Reading a minibinder interface on a 23S rRNA methyltransferase

The target is a 23S rRNA methyltransferase from Lactobacillales, an enzyme that methylates ribosomal RNA, and the sequence used here may be a single domain of it.

Target sequence: MKNWLKEGIQPTVVLVDPPRKGLTESFIKASSQTGADRIAYISCNVATMARDIKLYQELGYELQKVQPVDLFPQIHHVECVALLVRAD

The site spans several strands and the loops and helices around them, mixing nonpolar side chains with charged ones. The binder is an 89-residue miniprotein.

Starting binder: QIYIRIYKNAFKDKEEGKKGLEKLLEFFEKAIEEEKNPELKRELRGRLEIFKIAAEWLSGDANLNILIYFPPFFPGLPYDFDGFIITAQ

Co-folded model of the target and the binder:
């Protein structure tokens, strides 16, 4: 993770699809430091997604849209896709 | 234990970025087709559809460099870097 910052990798977008525990603070900070204009966050856990989005917002991103997706209604798992855009 | 998976993609322009994303989607579809556990296969198909939604939201710019971070739900995916998919500018 941190090695790609040292290599000068500068994505324009970041897509994350973390496990139920969500992202680490280290990853959120590192992905923000890339300067990416947009982050798409795919989540199976609304609580960890909300926590992680809050940290991204403290780092200069704004939540533009959230789309719940109910692909597995019989097991009551709701996935969400969130779009974060850099506010400058 | 969480592993970060990386695809290394080098793209020269916007069209190469889109082609790289299409190739990644084809790789996911092949990995899903090869999965023998029917419940995991169904879950992976659902995640691919969600991934397609996110990818569509991200593909509006002329210069698309995508960095992808996801859990190891696709066991056939190669792991070769920091768990990112990197497209060239």
């Amino acid at each position: 993770m941190k090695n790609w910052l040292k290599e000068g990798i500068q994505p324009t977008v970041v897509l994350v699809d973390p496990p139920r525990k969500g992202l680490t603070e280290s990853f959120i900070k590192a992905s923000s430091q890339t300067g990416a204009d947009r982050i798409a966050y795919i989540s199976c856990n609304v609580a960890t997604m909300a926590r992680d989005i809050k940290l991204y917002q403290e780092l200069g991103y704004e939540l533009q849209k959230v789309q719940p997706v109910d692909l597995f209604p019989q097991i009551h798992h709701v996935e969400c896709v969130a779009l974060l855009v850099r506010a400058d | 234990q969480i592993y970060i998976r990386i695809y290394k993609n080098a793209f020269k322009d916007k069209e190469e970025g889109k082609k790289g994303l299409e190739k990644l989607l084809e790789f996911f579809e092949k990995a899903i087709e090869e999965e023998k556990n029917p419940e995991l296969k169904r879950e992976l198909r659902g995640r691919l559809e969600i991934f397609k939604i996110a990818a569509e939201w991200l593909s509006g710019d002329a210069n698309l460099n995508i960095l992808i971070y996801f859990p190891p739900f696709f066991p056939g995916l190669p792991y070769d870097f920091d768990g990112f998919i990197i497209t060239a500018q």

All structures and binding effects here come from computer modelling, and none is measured. Each step makes replacements in the parent, the best design so far, and is compared with it. The starting binder has no reliably predicted position on the target.

The first step is I50G+I66L, and computed binding goes up. The binder now settles into place, with its Leu66, in the second strand, against target Val13. Its Gly50, in the second helix, only grazes target Ile42, Val69 and Val81. Removing a branched side chain may let the helix approach this surface, though either replacement could be responsible. This becomes the parent.

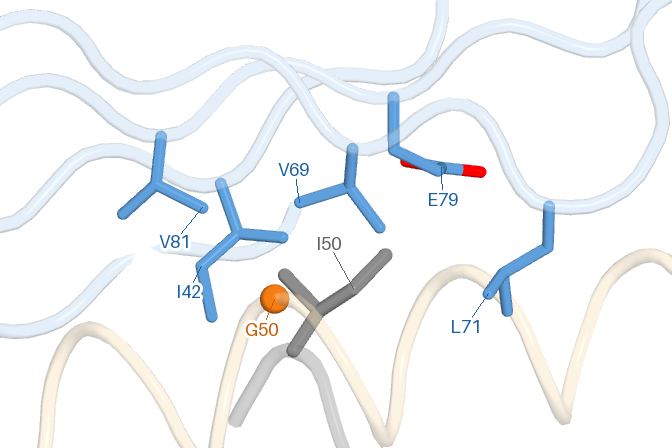
I50G near target Ile42, Val69 and Val81, with the old side chain gray, the new one orange and target residues blue. These views use one predicted model apiece and draw its polar contacts as dashes; some don't hold up in repeat predictions, and the text doesn't count them.

With I68F+P71E, the design ranks higher. Binder Phe68 rests on target Leu15, as isoleucine did. In the following loop, Pro71 lay against target Asp17, whereas Glu71 forms a backbone hydrogen bond with it and touches target Pro19. Proline lacks an amide hydrogen, so replacing it plausibly extends the pairing between the two backbones. Both replacements are kept.

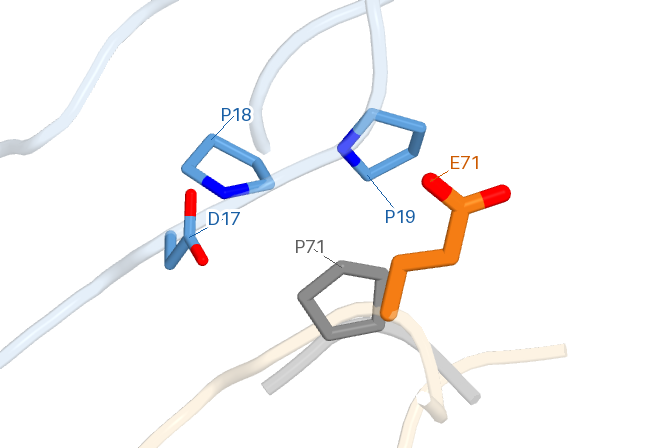
P71E beside target Asp17, Pro18 and Pro19.

Y69E+E71K makes predicted affinity fall sharply, and the binder's placement becomes uncertain. In the parent, binder Tyr69 pairs its backbone with target Leu15 and Asp17 while its ring lies among target Val16, Pro18, Leu23 and Phe27. A carboxylate would suit that oily patch poorly, although the charge reversal at binder position 71 may also contribute.

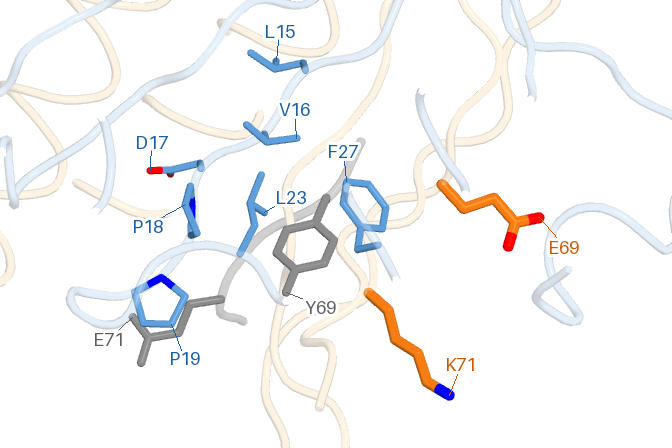
Y69E+E71K laid onto the parent's pose, near target Leu15, Asp17, Pro19 and Phe27.

For K8T+D61S the predicted effect is negative. In the binder's first strand, Lys8 leaned on target Ile9, but threonine makes no lasting contact. Binder loop residue Asp61 trades its salt bridge with target Arg38 for a hydrogen bond from serine. Either loss might matter, and the parent stays.

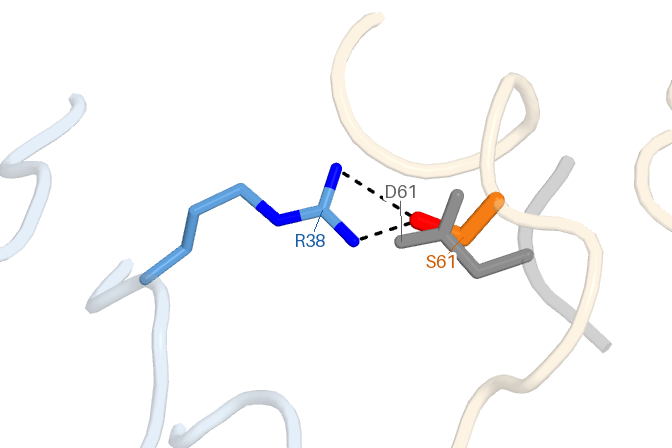
D61S beside target Arg38.

R42Y+S59Y leaves computed binding about level and is not kept. Both sites are in the binder's second helix. Tyrosine at 42 meets target Phe72 and Ile75 just as arginine did, and neither residue at 59 engages the target steadily.

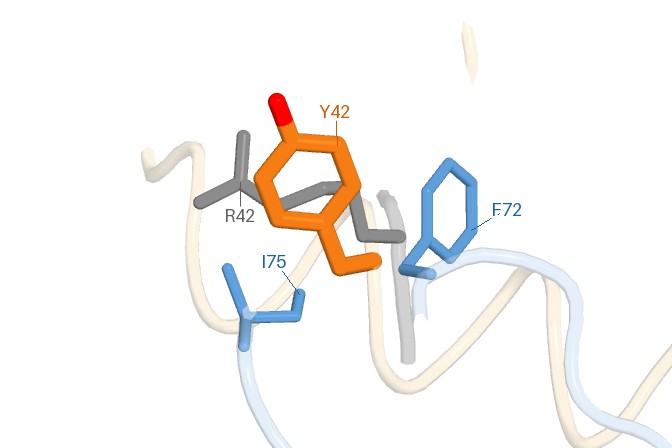
R42Y beside target Phe72 and Ile75.

G46M+L64F also ranks about the same. Where binder Gly46 only skimmed the surface, methionine reaches from the helix across target Val69, Leu71, Phe72, His77 and Glu79. Binder Phe64, in a loop, keeps leucine's contact with target Val13, while neighbouring binder Asn65 loses target Pro11. A gain and a cost may be cancelling. The parent is unchanged.

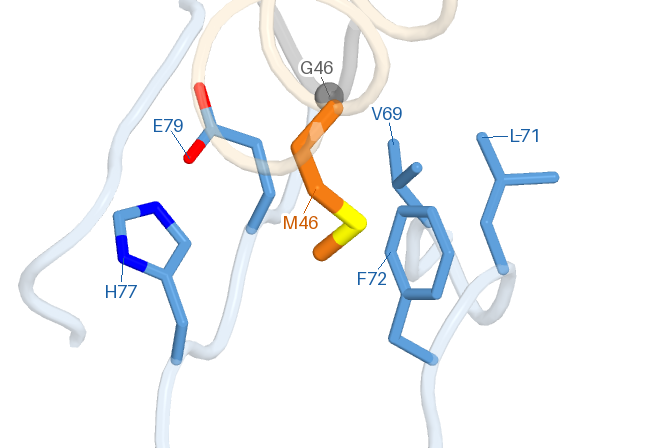
G46M among target Val69, Leu71, Phe72, His77 and Glu79.

After R42I+E43L, predicted affinity hardly moves. Binder position 42 still touches target Phe72 and Ile75, and position 43 still touches target His77. Making both side chains nonpolar finds no new partners, and the pair is set aside.

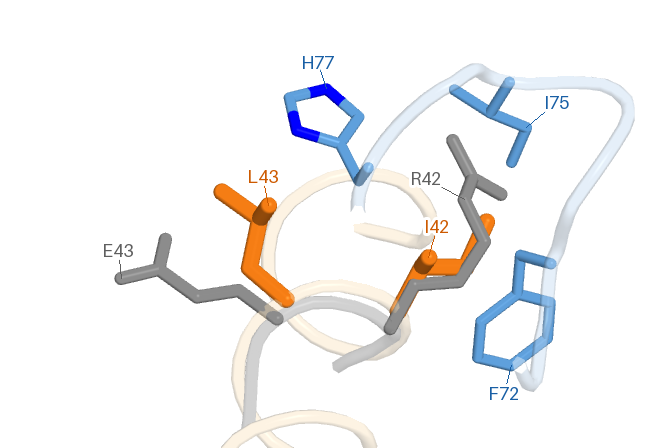
R42I+E43L beside target Phe72, Ile75 and His77.

L58Y+L67A comes out behind in the prediction. Tyrosine at binder position 58, in the helix, retains the contact with target Val13. In the strand, binder Ala67 keeps its backbone bonds to target Val13 and Leu15 but cannot reach target Phe27 as leucine did. Binder Ile4 loses that ring too, suggesting a loosened hydrophobic cluster, though the tyrosine may share the cost.

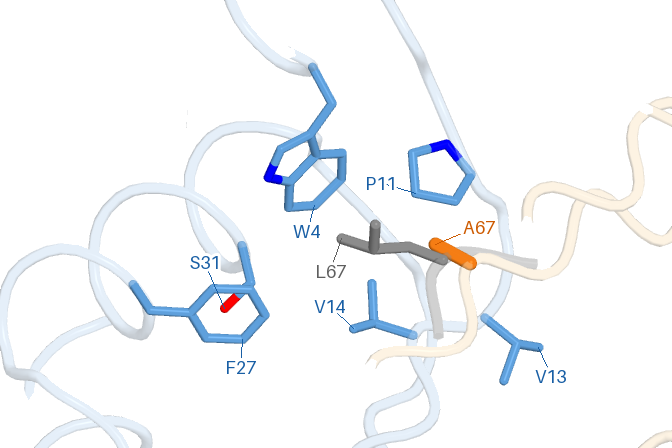
L67A near target Trp4, Pro11, Val14 and Phe27.

With E43I+L64A, predicted affinity rises. The direct partners are unchanged: target His77 for binder position 43 and target Val13 for position 64. Nearby, however, binder Ala54 and Leu58 gain target Leu15, and binder Leu66 gains target Val14. The smaller loop residue may allow closer seating, but its effect is not isolated. Binder Asp61 loses its salt bridge to target Arg38, so that bridge appears dispensable. This is the new parent.

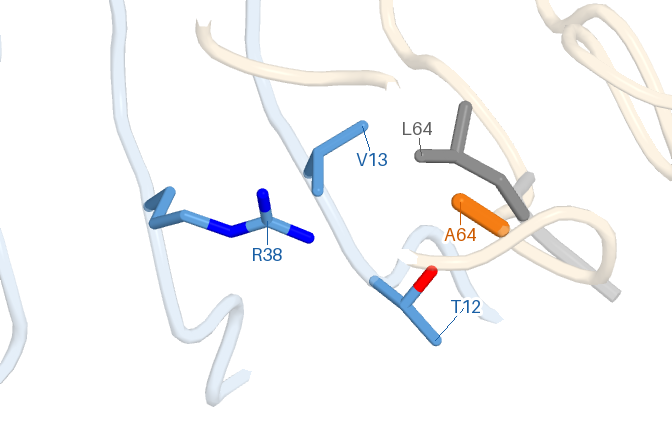
L64A beside target Thr12, Val13 and Arg38.

F68K+F70Y ranks far lower, with no dependable binding position. Both sites lie in the binder's second strand, where Phe68 covered target Leu15 and Phe70 just brushed target Asp17. Placing a lysine charge against leucine is a likely cost, although the added hydroxyl at 70 cannot be excluded.

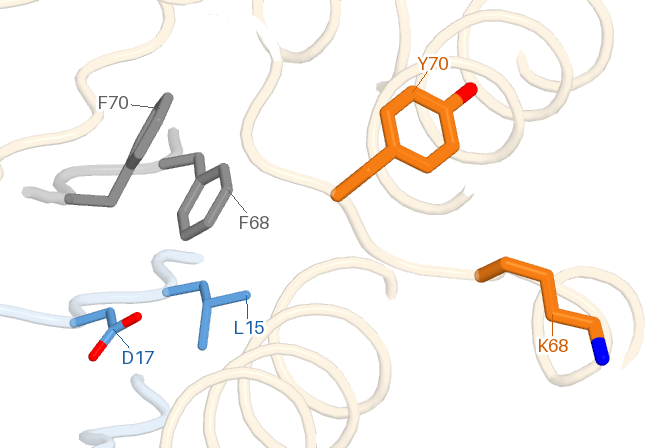
F68K+F70Y laid onto the parent's pose, near target Leu15 and Asp17.

Under I6V+R47M, computed binding goes down steeply. Binder Val6, in the first strand, still touches target Ile9. In the helix, binder Arg47 formed a salt bridge with target Asp17, which neutral methionine hardly contacts. The backbone bond from binder Glu71 to the same aspartate also disappears, pointing to lost anchoring there as the probable cause.

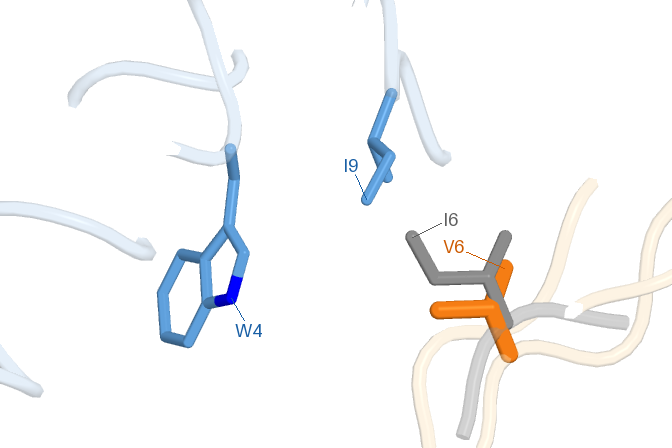
I6V near target Trp4 and Ile9.

The predicted effect of N65S+L66A is strongly negative. Binder Ser65 preserves the backbone bonds with target Thr12 and Val13, but loses asparagine's hydrogen bond to the target Gln10 backbone and its packing on target Ile9 and Pro11. Binder Ala66 largely gives up leucine's hold on target Val13, Val14 and Leu15. Backbone pairing seems insufficient without side chains to support it.

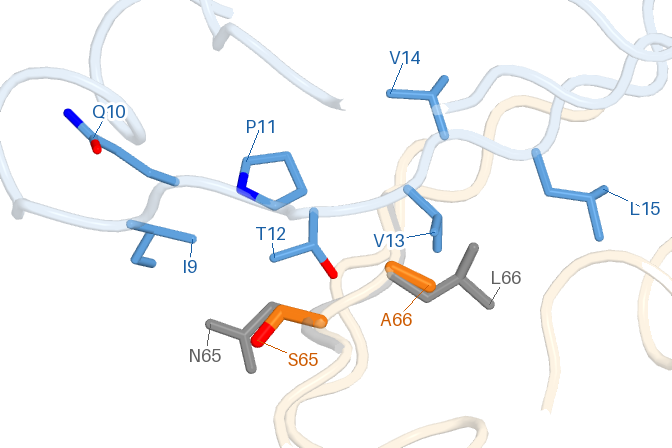
N65S+L66A along target Ile9 through Leu15.

E71I+F84W falls far behind in the prediction, which no longer places the binder with confidence. Binder Glu71 had paired with the target Asp17 backbone, and binder Phe84, in the third strand, had rested on target Glu7. Branched isoleucine might strain the loop, or tryptophan might be too large; the contacts cannot tell us which.

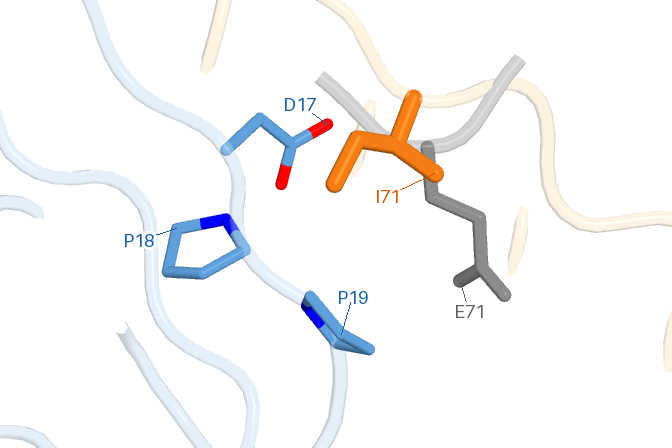
E71I beside target Asp17, Pro18 and Pro19.

For L67T+Y69V, predicted affinity drops heavily, again without a settled binding position. Threonine and valine both favour strands, but they are shorter than the residues they replace. They probably cannot fill the space that binder Leu67 and Tyr69 occupy between target Trp4, Val14, Val16, Leu23 and Phe27.

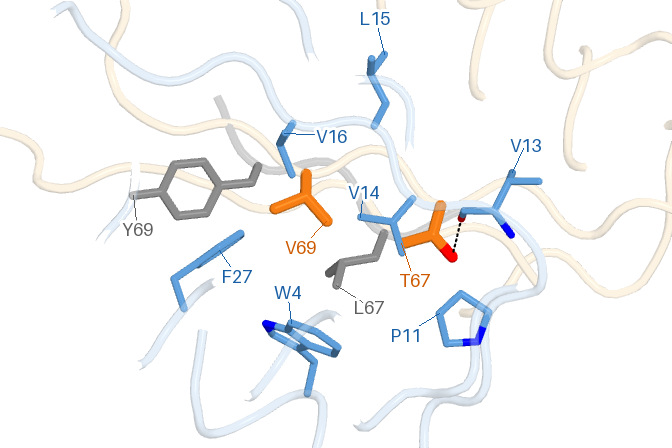
L67T+Y69V near target Trp4, Val14, Val16 and Phe27.

E39I+I86L is roughly neutral in the prediction. In the binder's helix, position 39 loses its hydrogen bond to target His77, and in the third strand, position 86 lets go of target Asn3 and Trp4. Binder Arg42 picks up a salt bridge to target Asp70, perhaps compensating. The parent stays.

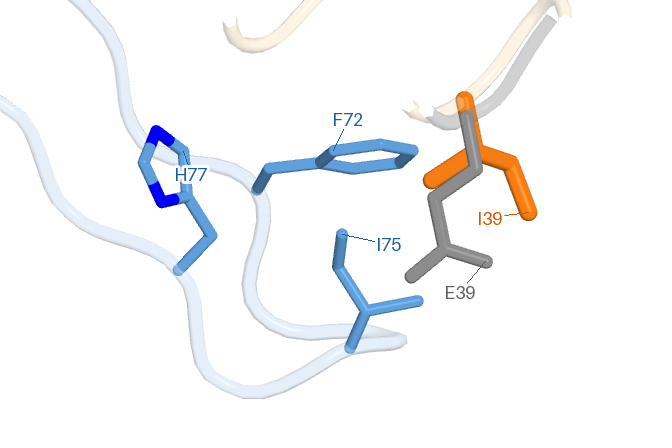
E39I near target Phe72, Ile75 and His77.

G46M+F68I ranks higher. Binder Met46 turns glycine's slight contact into packing on target Val69, Phe72, Ile75, His77 and Glu79. Binder position 68 returns to isoleucine and only grazes target Leu15, while binder Phe51 gains target Asp17 and Ile42. G46M brought no gain when paired with L64F in an earlier parent, so the benefit may depend on its surroundings or come from F68I. Both replacements are carried forward.

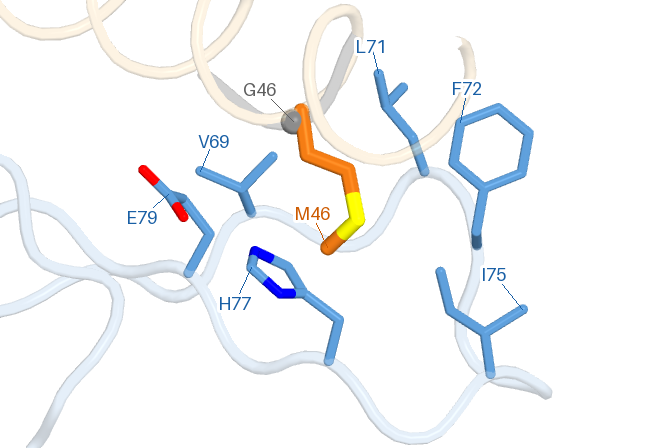
G46M among target Val69, Phe72, Ile75, His77 and Glu79.

With L67F+E71N, computed binding goes down a long way. Binder Asn71 keeps glutamate's contacts with target Asp17 and Pro19. Binder Phe67 keeps the backbone pairing but loses target Trp4, as does binder Ile4. The ring may fit this cluster less well than leucine, though the lost charge at 71 could also matter.

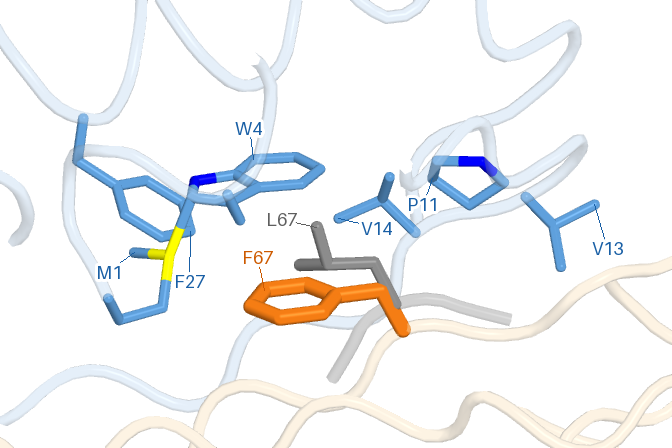
L67F near target Trp4, Pro11, Val14 and Phe27.

G50K+F51V comes out far behind in the prediction. Binder Lys50 packs on target Ile42, Val69 and Val81, hydrogen-bonds to the target Ser43 backbone and forms a salt bridge with target Glu79. Yet binder Val51 loses phenylalanine's contacts with target Leu15 and Asp17, and the binder's helix lets go of target His77. Lysine may prop the helix away, or the missing ring may outweigh the new bonds.

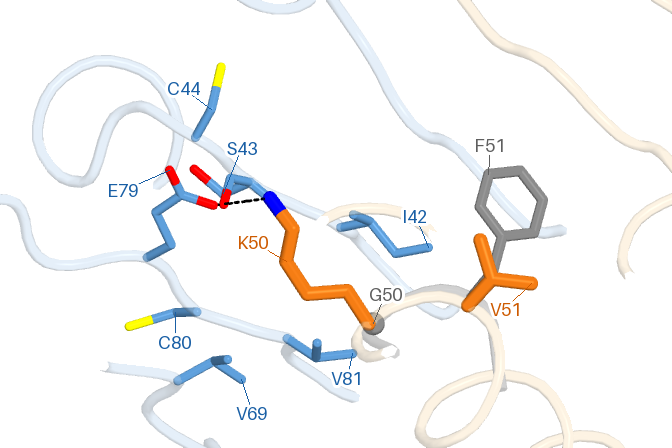
G50K+F51V near target Ile42, Ser43, Val69, Glu79 and Val81.

The best design overall is the one made by G46M+F68I. It differs from the start by E43I+G46M+I50G+L64A+I66L+P71E, ranks far higher and has a confidently predicted interface.

Final binder: QIYIRIYKNAFKDKEEGKKGLEKLLEFFEKAIEEEKNPELKRILRMRLEGFKIAAEWLSGDANANLLIYFEPFFPGLPYDFDGFIITAQ

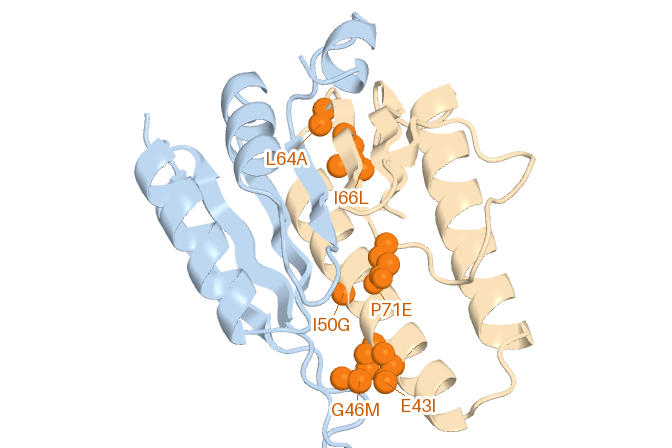
The final complex, with the target pale blue, the binder pale orange and side chains that differ from the start as orange spheres.

The predictions favor a binder whose strand pairs with the target backbone from Thr12 to Asp17, supported by well-fitting side chains. On the binder, that means Asn65 reaching the target Gln10 backbone, Leu66 over target Val13 and Val14, and Leu67 and Tyr69 in the hydrophobic patch around target Phe27. Binder position 68 does best as a nonpolar residue, and position 71 as glutamate, whose backbone can bond to target Asp17.

On the binder's helix, they favor a positive Arg47 opposite target Asp17, glycine at 50, an aromatic Phe51, and methionine at 46 reaching toward target Phe72 and His77. Binder Trp57 and Leu58 add packing around target Val81 and Val13, and the nearby loop accommodates a small Ala64. Binder positions 39, 42 and 59 appear tolerant. Because the replacements came in pairs, each preference is an inference. The changes to avoid, on these predictions, are charges at binder positions 68 and 69, shortened side chains at 65, 66, 67 and 69, a ring at 67, bulk at 50 and loss of the charge at 47.